Interviewer: The target is the bacterial ribonuclease VapC, with this sequence: MILLDTSVWINLFKRNTHFMLKEENLPVVVTCPIVIQEVLQGIKDDHTHSKIRTSMTSFPCLDVNIPLERFIQAAALYRLARKKGLTIRSSSDCLIAAIAIHHAVPVMHIDRDFDILSKISALEILKKF

The starting design is a 90-residue minibinder: GKPVTQQDAKNFLREVLRLLVEGKFDEAVELTEAFAERARRAGIPKAQVYGMLAIYLPIMLQQRDFTPEQKRLINNMIDYVVGRVKKENQ

Backbone model:
């Protein structure tokens, strides 16, 4: 299973992209609630929004109901990075990472926050397909 | 039913696109429904099969060049599988 972060989803829908999704990886894609929220909130066109919402919610979703423990773990990741002098730009990336670590699923990303998080935690990352 | 492998899903996605490029819309639908039923028997919800196409086909539209007729058929297929996801979730 591979958790695609928000940046990967957004990149996949751009016309000019250096990031190519291999067909062989579509069957192992999973989502989580934060990624779905971030992707959908960035779509202005109602028709496009409806199609993407329907499509993304057809994939397995990790932590459909996010327990409090995940938020606590996300806060711990943020605090650990800060103690090591590393800046996390997005608190939602810490929550995505906490979910991925808990389920032992690598995150596919193009965002530097996940590079930082992988250095200080059990987070596994995939930079390209 | 037999397991559905990652390679089976890859071959399915590519074959649907090939049929659409060749103008064979009804055959693409038939293949999709056959694969969705096979997946259901293997414990994979049909909605996930339709959802894979609903993501794959828009990506292919953005990354490859198609004729206007090919684009029209691919968009019709996207609408079809999105509709099928909605029906499976009712």
């Amino acid at each position: 299973m591979i958790l695609l972060d928000t940046s990967v989803w957004i990149n996949l829908f751009k016309r000019n992209t250096h990031f190519m999704l291999k067909e062989e990886n579509l069957p192992v894609v999973v989502t989580c609630p934060i990624v779905i929220q971030e992707v959908l909130q960035g779509i202005k066109d109602d028709h496009t929004h409806s199609k993407i919402r329907t499509s993304m919610t057809s994939f397995p979703c990790l932590d459909v109901n996010i327990p409090l423990e995940r938020f606590i773990q996300a806060a711990a990741l943020y605090r650990l990075a800060r103690k090591k002098g590393l800046t996390i730009r997005s608190s939602s990336d810490c929550l995505i990472a906490a979910i991925a670590i808990h389920h032992a699923v690598p995150v596919m990303h193009i965002d530097r926050d996940f590079d930082i998080l992988s250095k200080i935690s059990a987070l596994e990352i995939l930079k390209k397909f | 039913g037999k397991p559905v492998t990652q390679q089976d899903a890859k071959n399915f996605l590519r074959e649907v696109l090939r049929l659409l490029v060749e103008g064979k819309f009804d055959e693409a639908v038939e293949l999709t429904e056959a694969f969705a039923e096979r997946a259901r028997r293997a414990g994979i919800p049909k909605a996930q099969v339709y959802g894979m196409l609903a993501i794959y086909l828009p990506i292919m539209l953005q990354q490859r060049d198609f004729t206007p007729e090919q684009k029209r058929l691919i968009n019709n297929m996207i609408d079809y599988v999105v509709g099928r996801v909605k029906k499976e979730n009712q």

How does it sit?

Designer: Its first helix lies along the target's E23 to V28, with binder K10 and R14 pairing with the glutamates there. Its third helix covers hydrophobic target residues, including W9, L12, L26 and F59, and its fourth meets the target's K51 and T54. All structures and binding effects here come from prediction, not laboratory measurement.

Interviewer: The first trial combines Q6R and V82Y. Is predicted binding lower or higher?

Designer: Higher, so both carry forward. In the first helix, R6 keeps the glutamine's hydrogen bond to the target's E24 backbone and adds one to N25. In the fourth, Y82 touches the target's K51 as well as T54. This trial cannot separate their contributions.

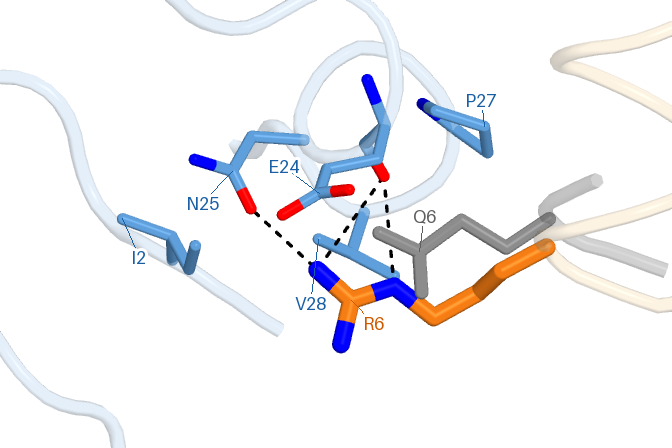
Q6R near target E24, N25 and V28, with the old side chain gray, the new one orange and target residues blue. Each close-up shows one of several predicted models, with close polar atoms joined by dashes; some don't hold up in repeat predictions, and the text doesn't count them.

Interviewer: What would you anticipate from R40K?

Designer: Essentially no predicted difference, so R40 stays. Neither side chain at this second-helix position makes lasting contact with the target.

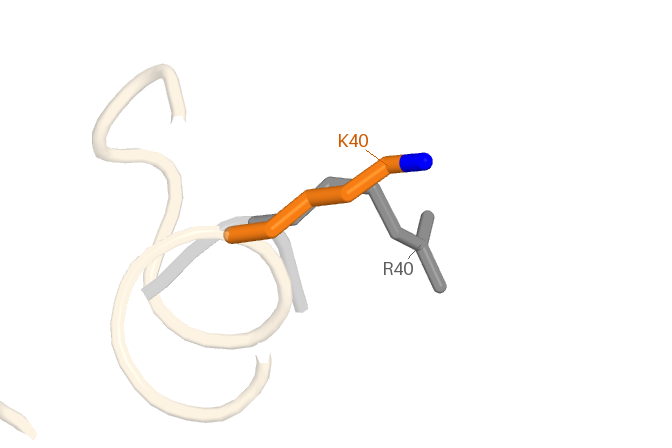
R40K, with no target residue close enough to draw.

Interviewer: Does A47D help or hurt?

Designer: It hurts predicted binding and is dropped. The third-helix alanine rests against the target's S58, while with aspartate the binder cannot be placed reliably. A larger, charged group may fit poorly there.

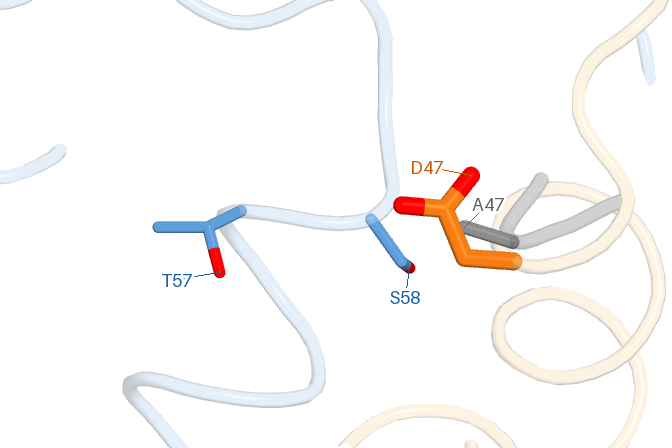
A47D beside target T57 and S58.

Interviewer: What is the predicted effect of P58Y?

Designer: Positive, and it joins the best design so far. The third-helix proline has no consistent partner, whereas tyrosine reaches the target's F13 and I52. Binder I59 and Q62 also meet F13, though some contacts elsewhere go. Covering that hydrophobic patch probably helps, and removing proline may steady the helix.

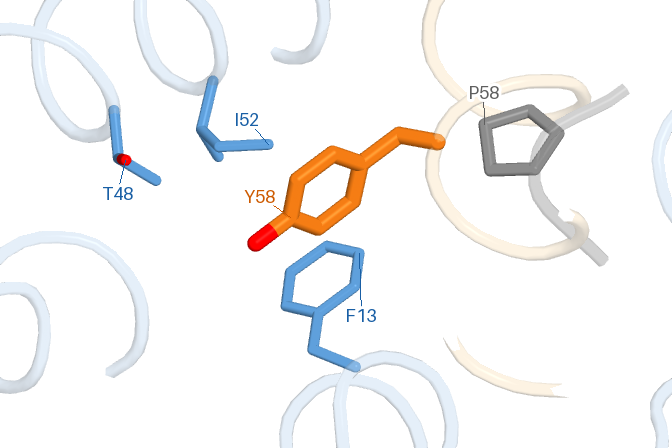
P58Y with target F13, T48 and I52.

Interviewer: Does the Q63F variant hold onto the target as well?

Designer: No, it is predicted to hold far less well, so Q63 stays. At the end of the third helix, this glutamine hydrogen-bonds to the target's backbone at L12 and F19. Phenylalanine leaves no dependable binding arrangement, plausibly because its bulky ring cannot make those bonds.

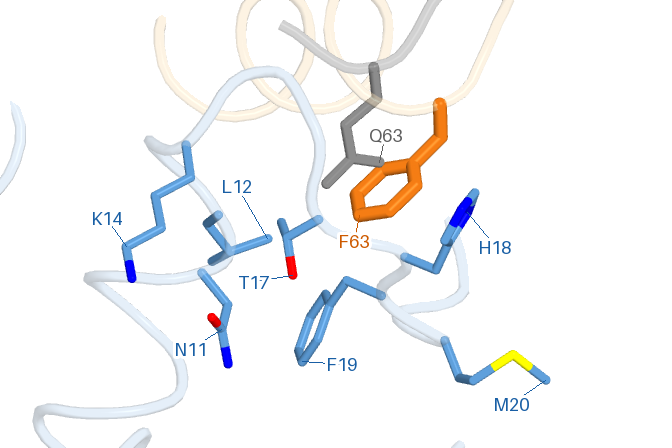
Q63F among target L12, T17, F19 and M20.

Interviewer: Is modelled binding lower or higher after V85I?

Designer: Higher, and the change is kept. Both residues lean from the fourth helix onto the target's T54. The extra carbon may fill the space better, but no new contact explains the gain.

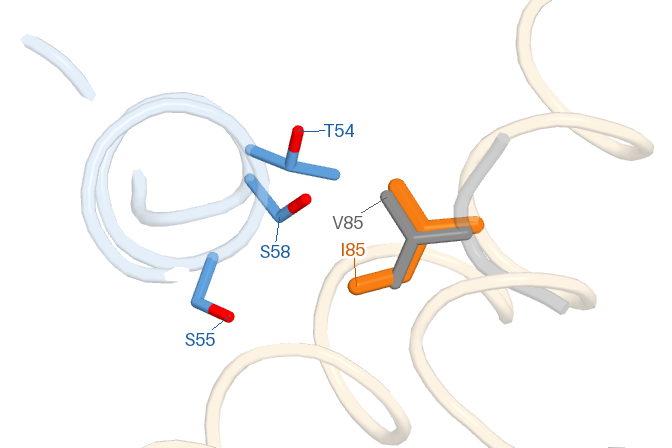
V85I near target T54, S55 and S58.

Interviewer: What would you expect from Q48R?

Designer: About the same predicted binding, so Q48 remains. Either side chain lies against the target's P60 from the third helix, and the positive charge finds no partner.

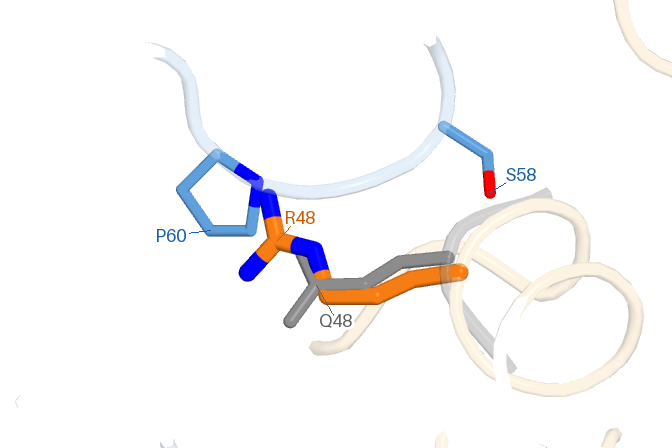
Q48R beside target S58 and P60.

Interviewer: Does I59M help or hurt?

Designer: It hurts in the prediction, so I59 stays. This third-helix isoleucine touches the target's L12 and F13, while methionine keeps only L12. Binder Y56 and Q63 also lose hydrogen bonds to the target's E23 and F19, respectively. The branched shape seems to fit better than a flexible chain.

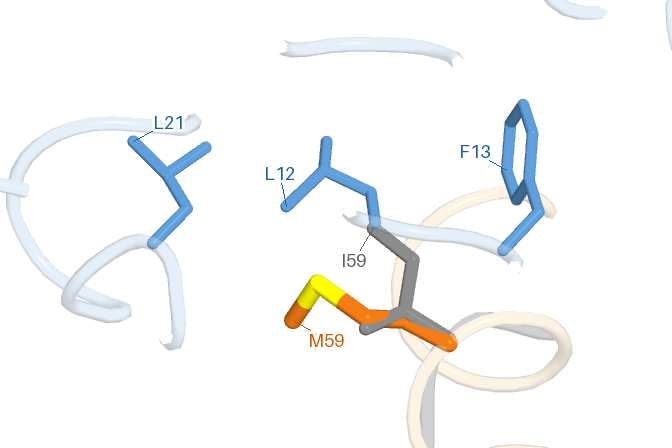
I59M with target L12, F13 and L21.

Interviewer: What is the computed effect of Q48E?

Designer: Negative, and it is set aside. Glutamate still touches the target's P60, so contacts don't explain the decline. Since arginine is tolerated, negative charge may be the problem.

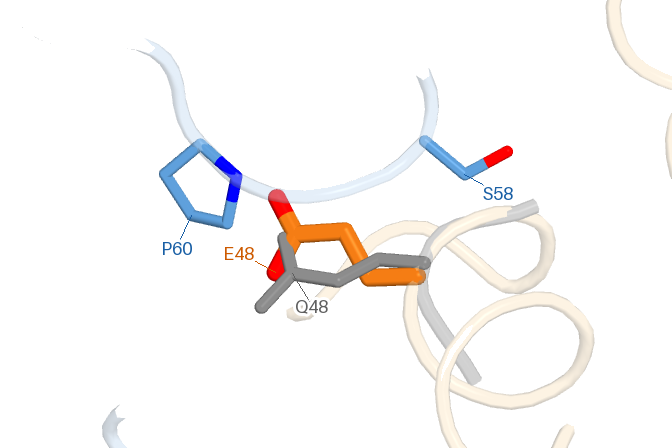
Q48E near target S58 and P60.

Interviewer: Does the binder hold on as well with Y58N?

Designer: No, predicted binding falls sharply, and Y58 stays. The tyrosine spans the target's F13, T48 and I52, while the short, polar asparagine keeps hold of none. Binder I59 loses F13 too. This suggests the patch needs a large ring over it.

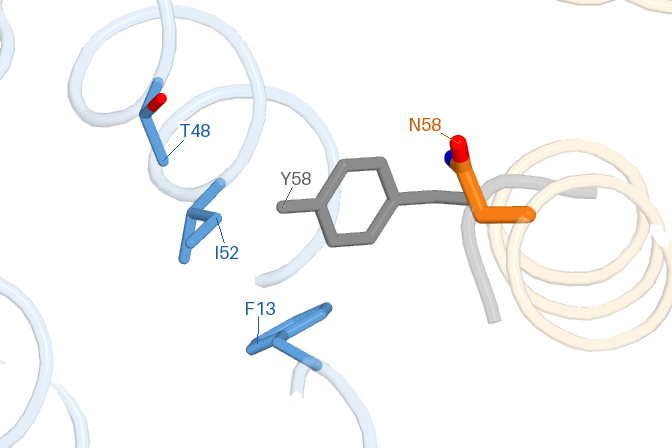
Y58N with target F13, T48 and I52.

Interviewer: With Q62H and D79N together, is predicted binding lower or higher?

Designer: Neither, and the pair is not kept. In the third helix, histidine meets the target's F13 as glutamine does. In the fourth, a salt bridge to the target's K51 becomes a hydrogen bond. Each preserves its partner, perhaps explaining the tolerance.

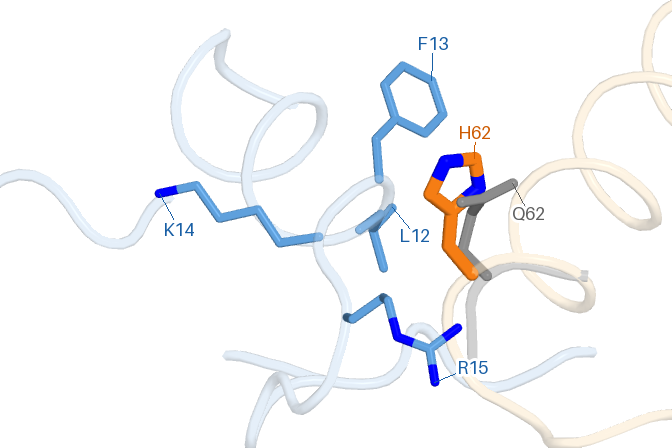
Q62H beside target L12, F13, K14 and R15.

Interviewer: What would you anticipate from reverting both R6Q and I85V?

Designer: A predicted decline, so R6 and I85 remain. Glutamine still touches the target's V28 but lacks arginine's hydrogen bonds to E24 and N25, and binder K10 loses its salt bridge to that glutamate. Valine still meets the target's T54. Either reversal could contribute.

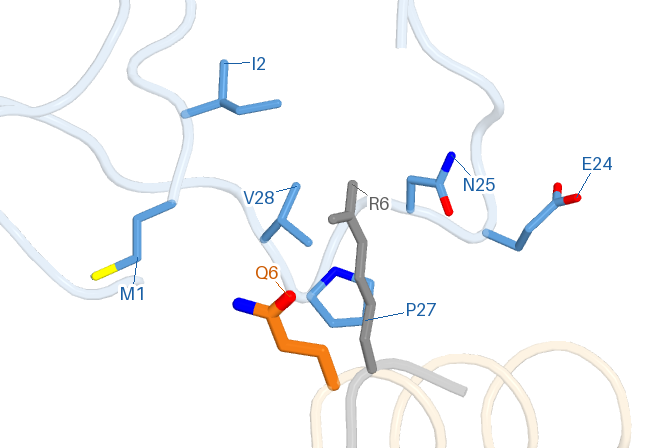
R6Q near target E24, N25 and V28.

Interviewer: Does A54G help or hurt?

Designer: Neither, by prediction, and A54 stays. Both residues only graze the target's S55 from the third helix, so the methyl group apparently contributes little.

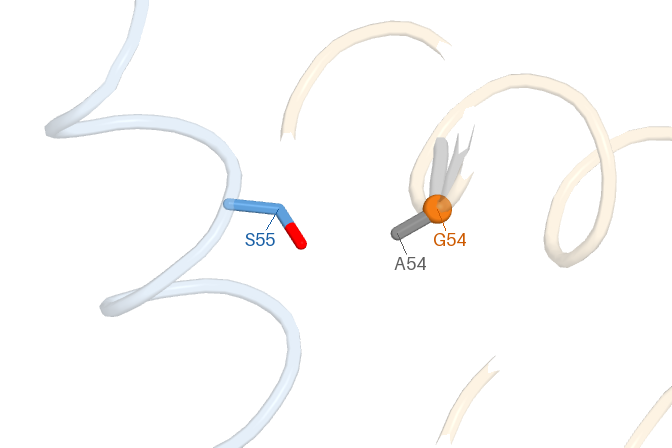
A54G beside target S55.

Interviewer: What is the predicted effect of Y82V?

Designer: Strongly positive, making this the best design so far. Valine gives up tyrosine's hydrogen bond to the target's S50 but keeps K51 and T54. Binder I85 now reaches the target's S58, as does the backbone of binder A47, and binder K86 meets the target's T54. The smaller residue may let the fourth helix settle closer. It also hints that the first trial's gain came from Q6R.

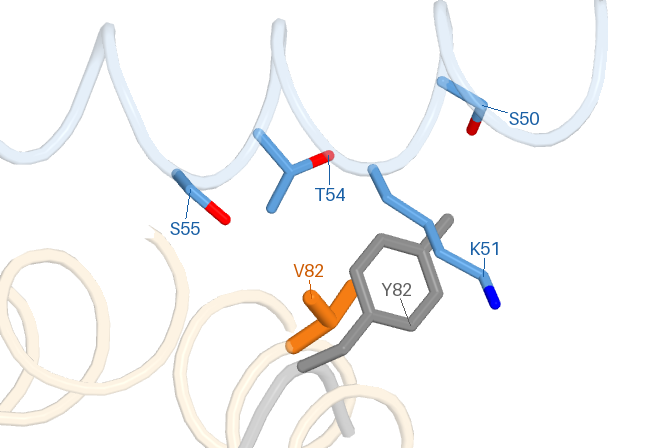
Y82V with target S50, K51, T54 and S55.

Interviewer: Does the Y58F variant hold on as well?

Designer: Yes, just as well in the prediction, so Y58 is retained. Phenylalanine covers the same target residues, F13, T48 and I52, suggesting that the ring matters and the hydroxyl is dispensable.

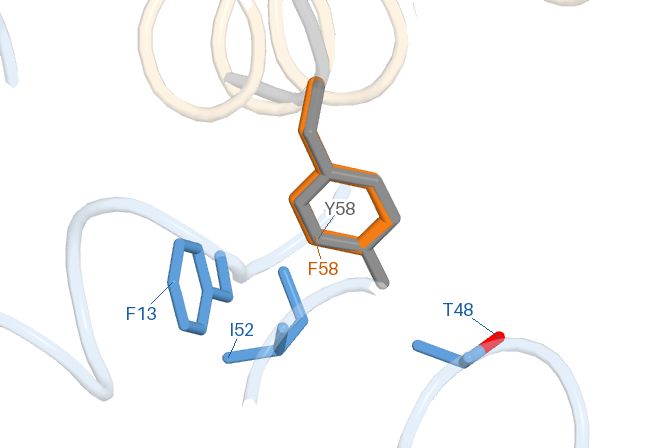
Y58F against target F13, T48 and I52.

Interviewer: Is computed binding lower or higher with A47T and R64F?

Designer: Essentially the same, and neither carries forward. T47 only brushes the target's S58, losing the backbone hydrogen bond. In the loop after the third helix, F64 trades a salt bridge with the target's E23 for contact with M20. Binder Q62 and Q63 gain hydrogen bonds, so gains and losses may cancel.

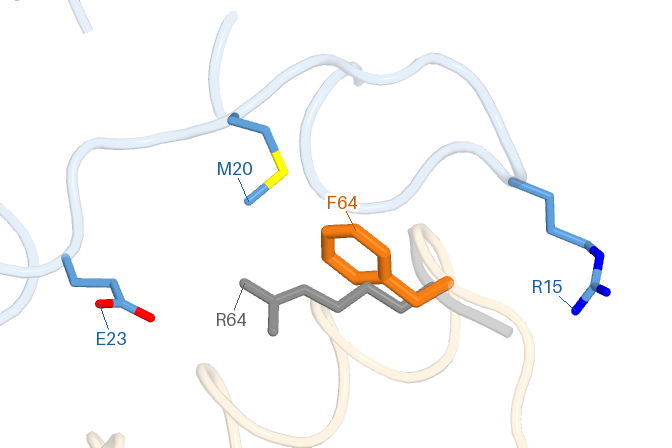
R64F near target R15, M20 and E23.

Interviewer: What would you expect from R64K alone?

Designer: No real shift in predicted binding, and R64 stays. Lysine loses the salt bridge to the target's E23 and just skims M20. That bridge appears optional, perhaps because binder R14 also pairs with the same glutamate.

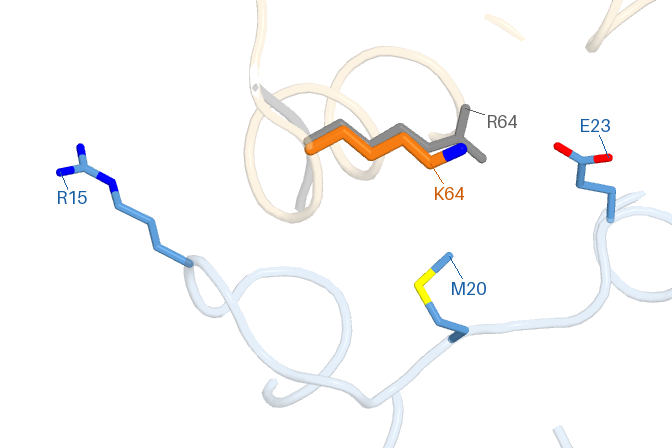
R64K with target R15, M20 and E23.

Interviewer: Does K10R help or hurt?

Designer: Neither, as modelled, so K10 remains. Arginine still lies along the target's E23 and E24 but lacks lysine's salt bridge to E24. A long, positive side chain may be enough.

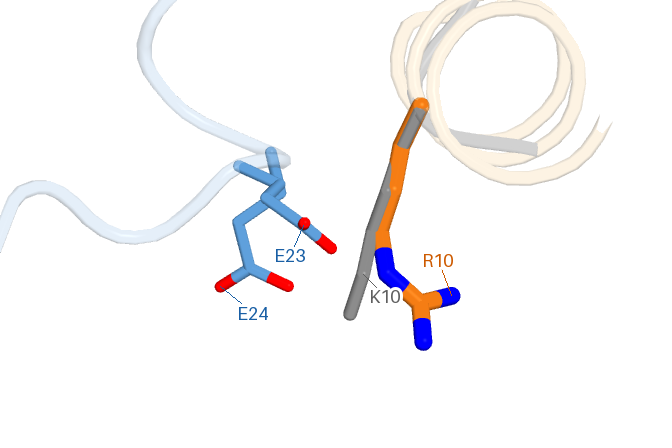
K10R beside target E23 and E24.

Interviewer: What is the predicted effect of I55E?

Designer: Negative, so I55 stays. Glutamate keeps this third-helix position's contacts with the target's W9, S55 and F59, and even hydrogen-bonds to that serine. Burying a charge among aromatic rings probably costs more than the bond returns.

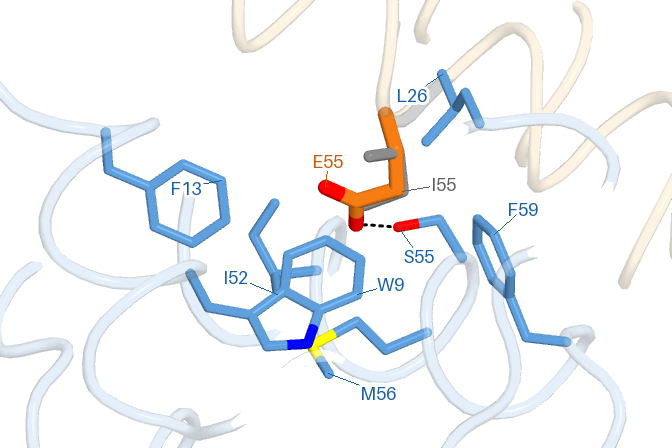
I55E among target W9, S55 and F59.

Interviewer: Which design comes out best overall?

Designer: The one from the Y82V trial, with a confidently modelled interface and far better predicted binding than the start. It carries Q6R, P58Y and V85I, with position 82 back to valine.

Its sequence is: GKPVTRQDAKNFLREVLRLLVEGKFDEAVELTEAFAERARRAGIPKAQVYGMLAIYLYIMLQQRDFTPEQKRLINNMIDYVVGRIKKENQ

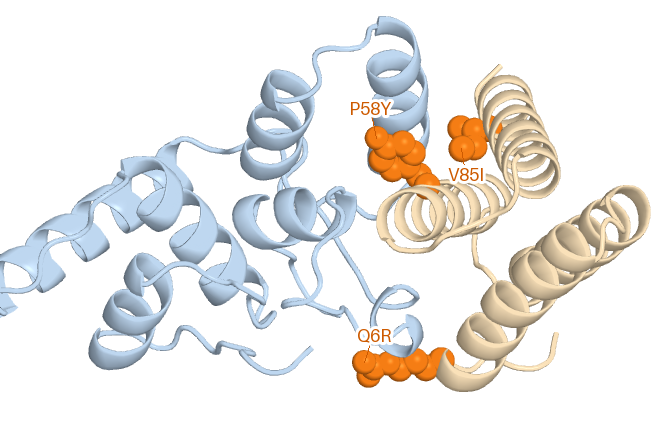
The final complex, with the target pale blue, the binder pale orange and side chains that differ from the start as orange spheres.

Interviewer: What does this target want from a binder?

Designer: The predictions favor a hydrophobic third helix, with an aromatic ring at binder position 58 over the target's F13 and I52, isoleucine at 55 against the target's W9 and F59, and isoleucine at 59 against its L12 and F13. Binder Q63 supplies hydrogen bonding to the target's backbone. On the first helix, long, positive side chains suit the target's E23 to N25, probably including arginine at binder position 6. On the fourth, compact valine at 82 and isoleucine at 85 suit the target's T54.

In the binder, the predictions argue against acidic residues at 47, 48 and 55, a small polar residue at 58, methionine at 59, phenylalanine at 63 and tyrosine at 82.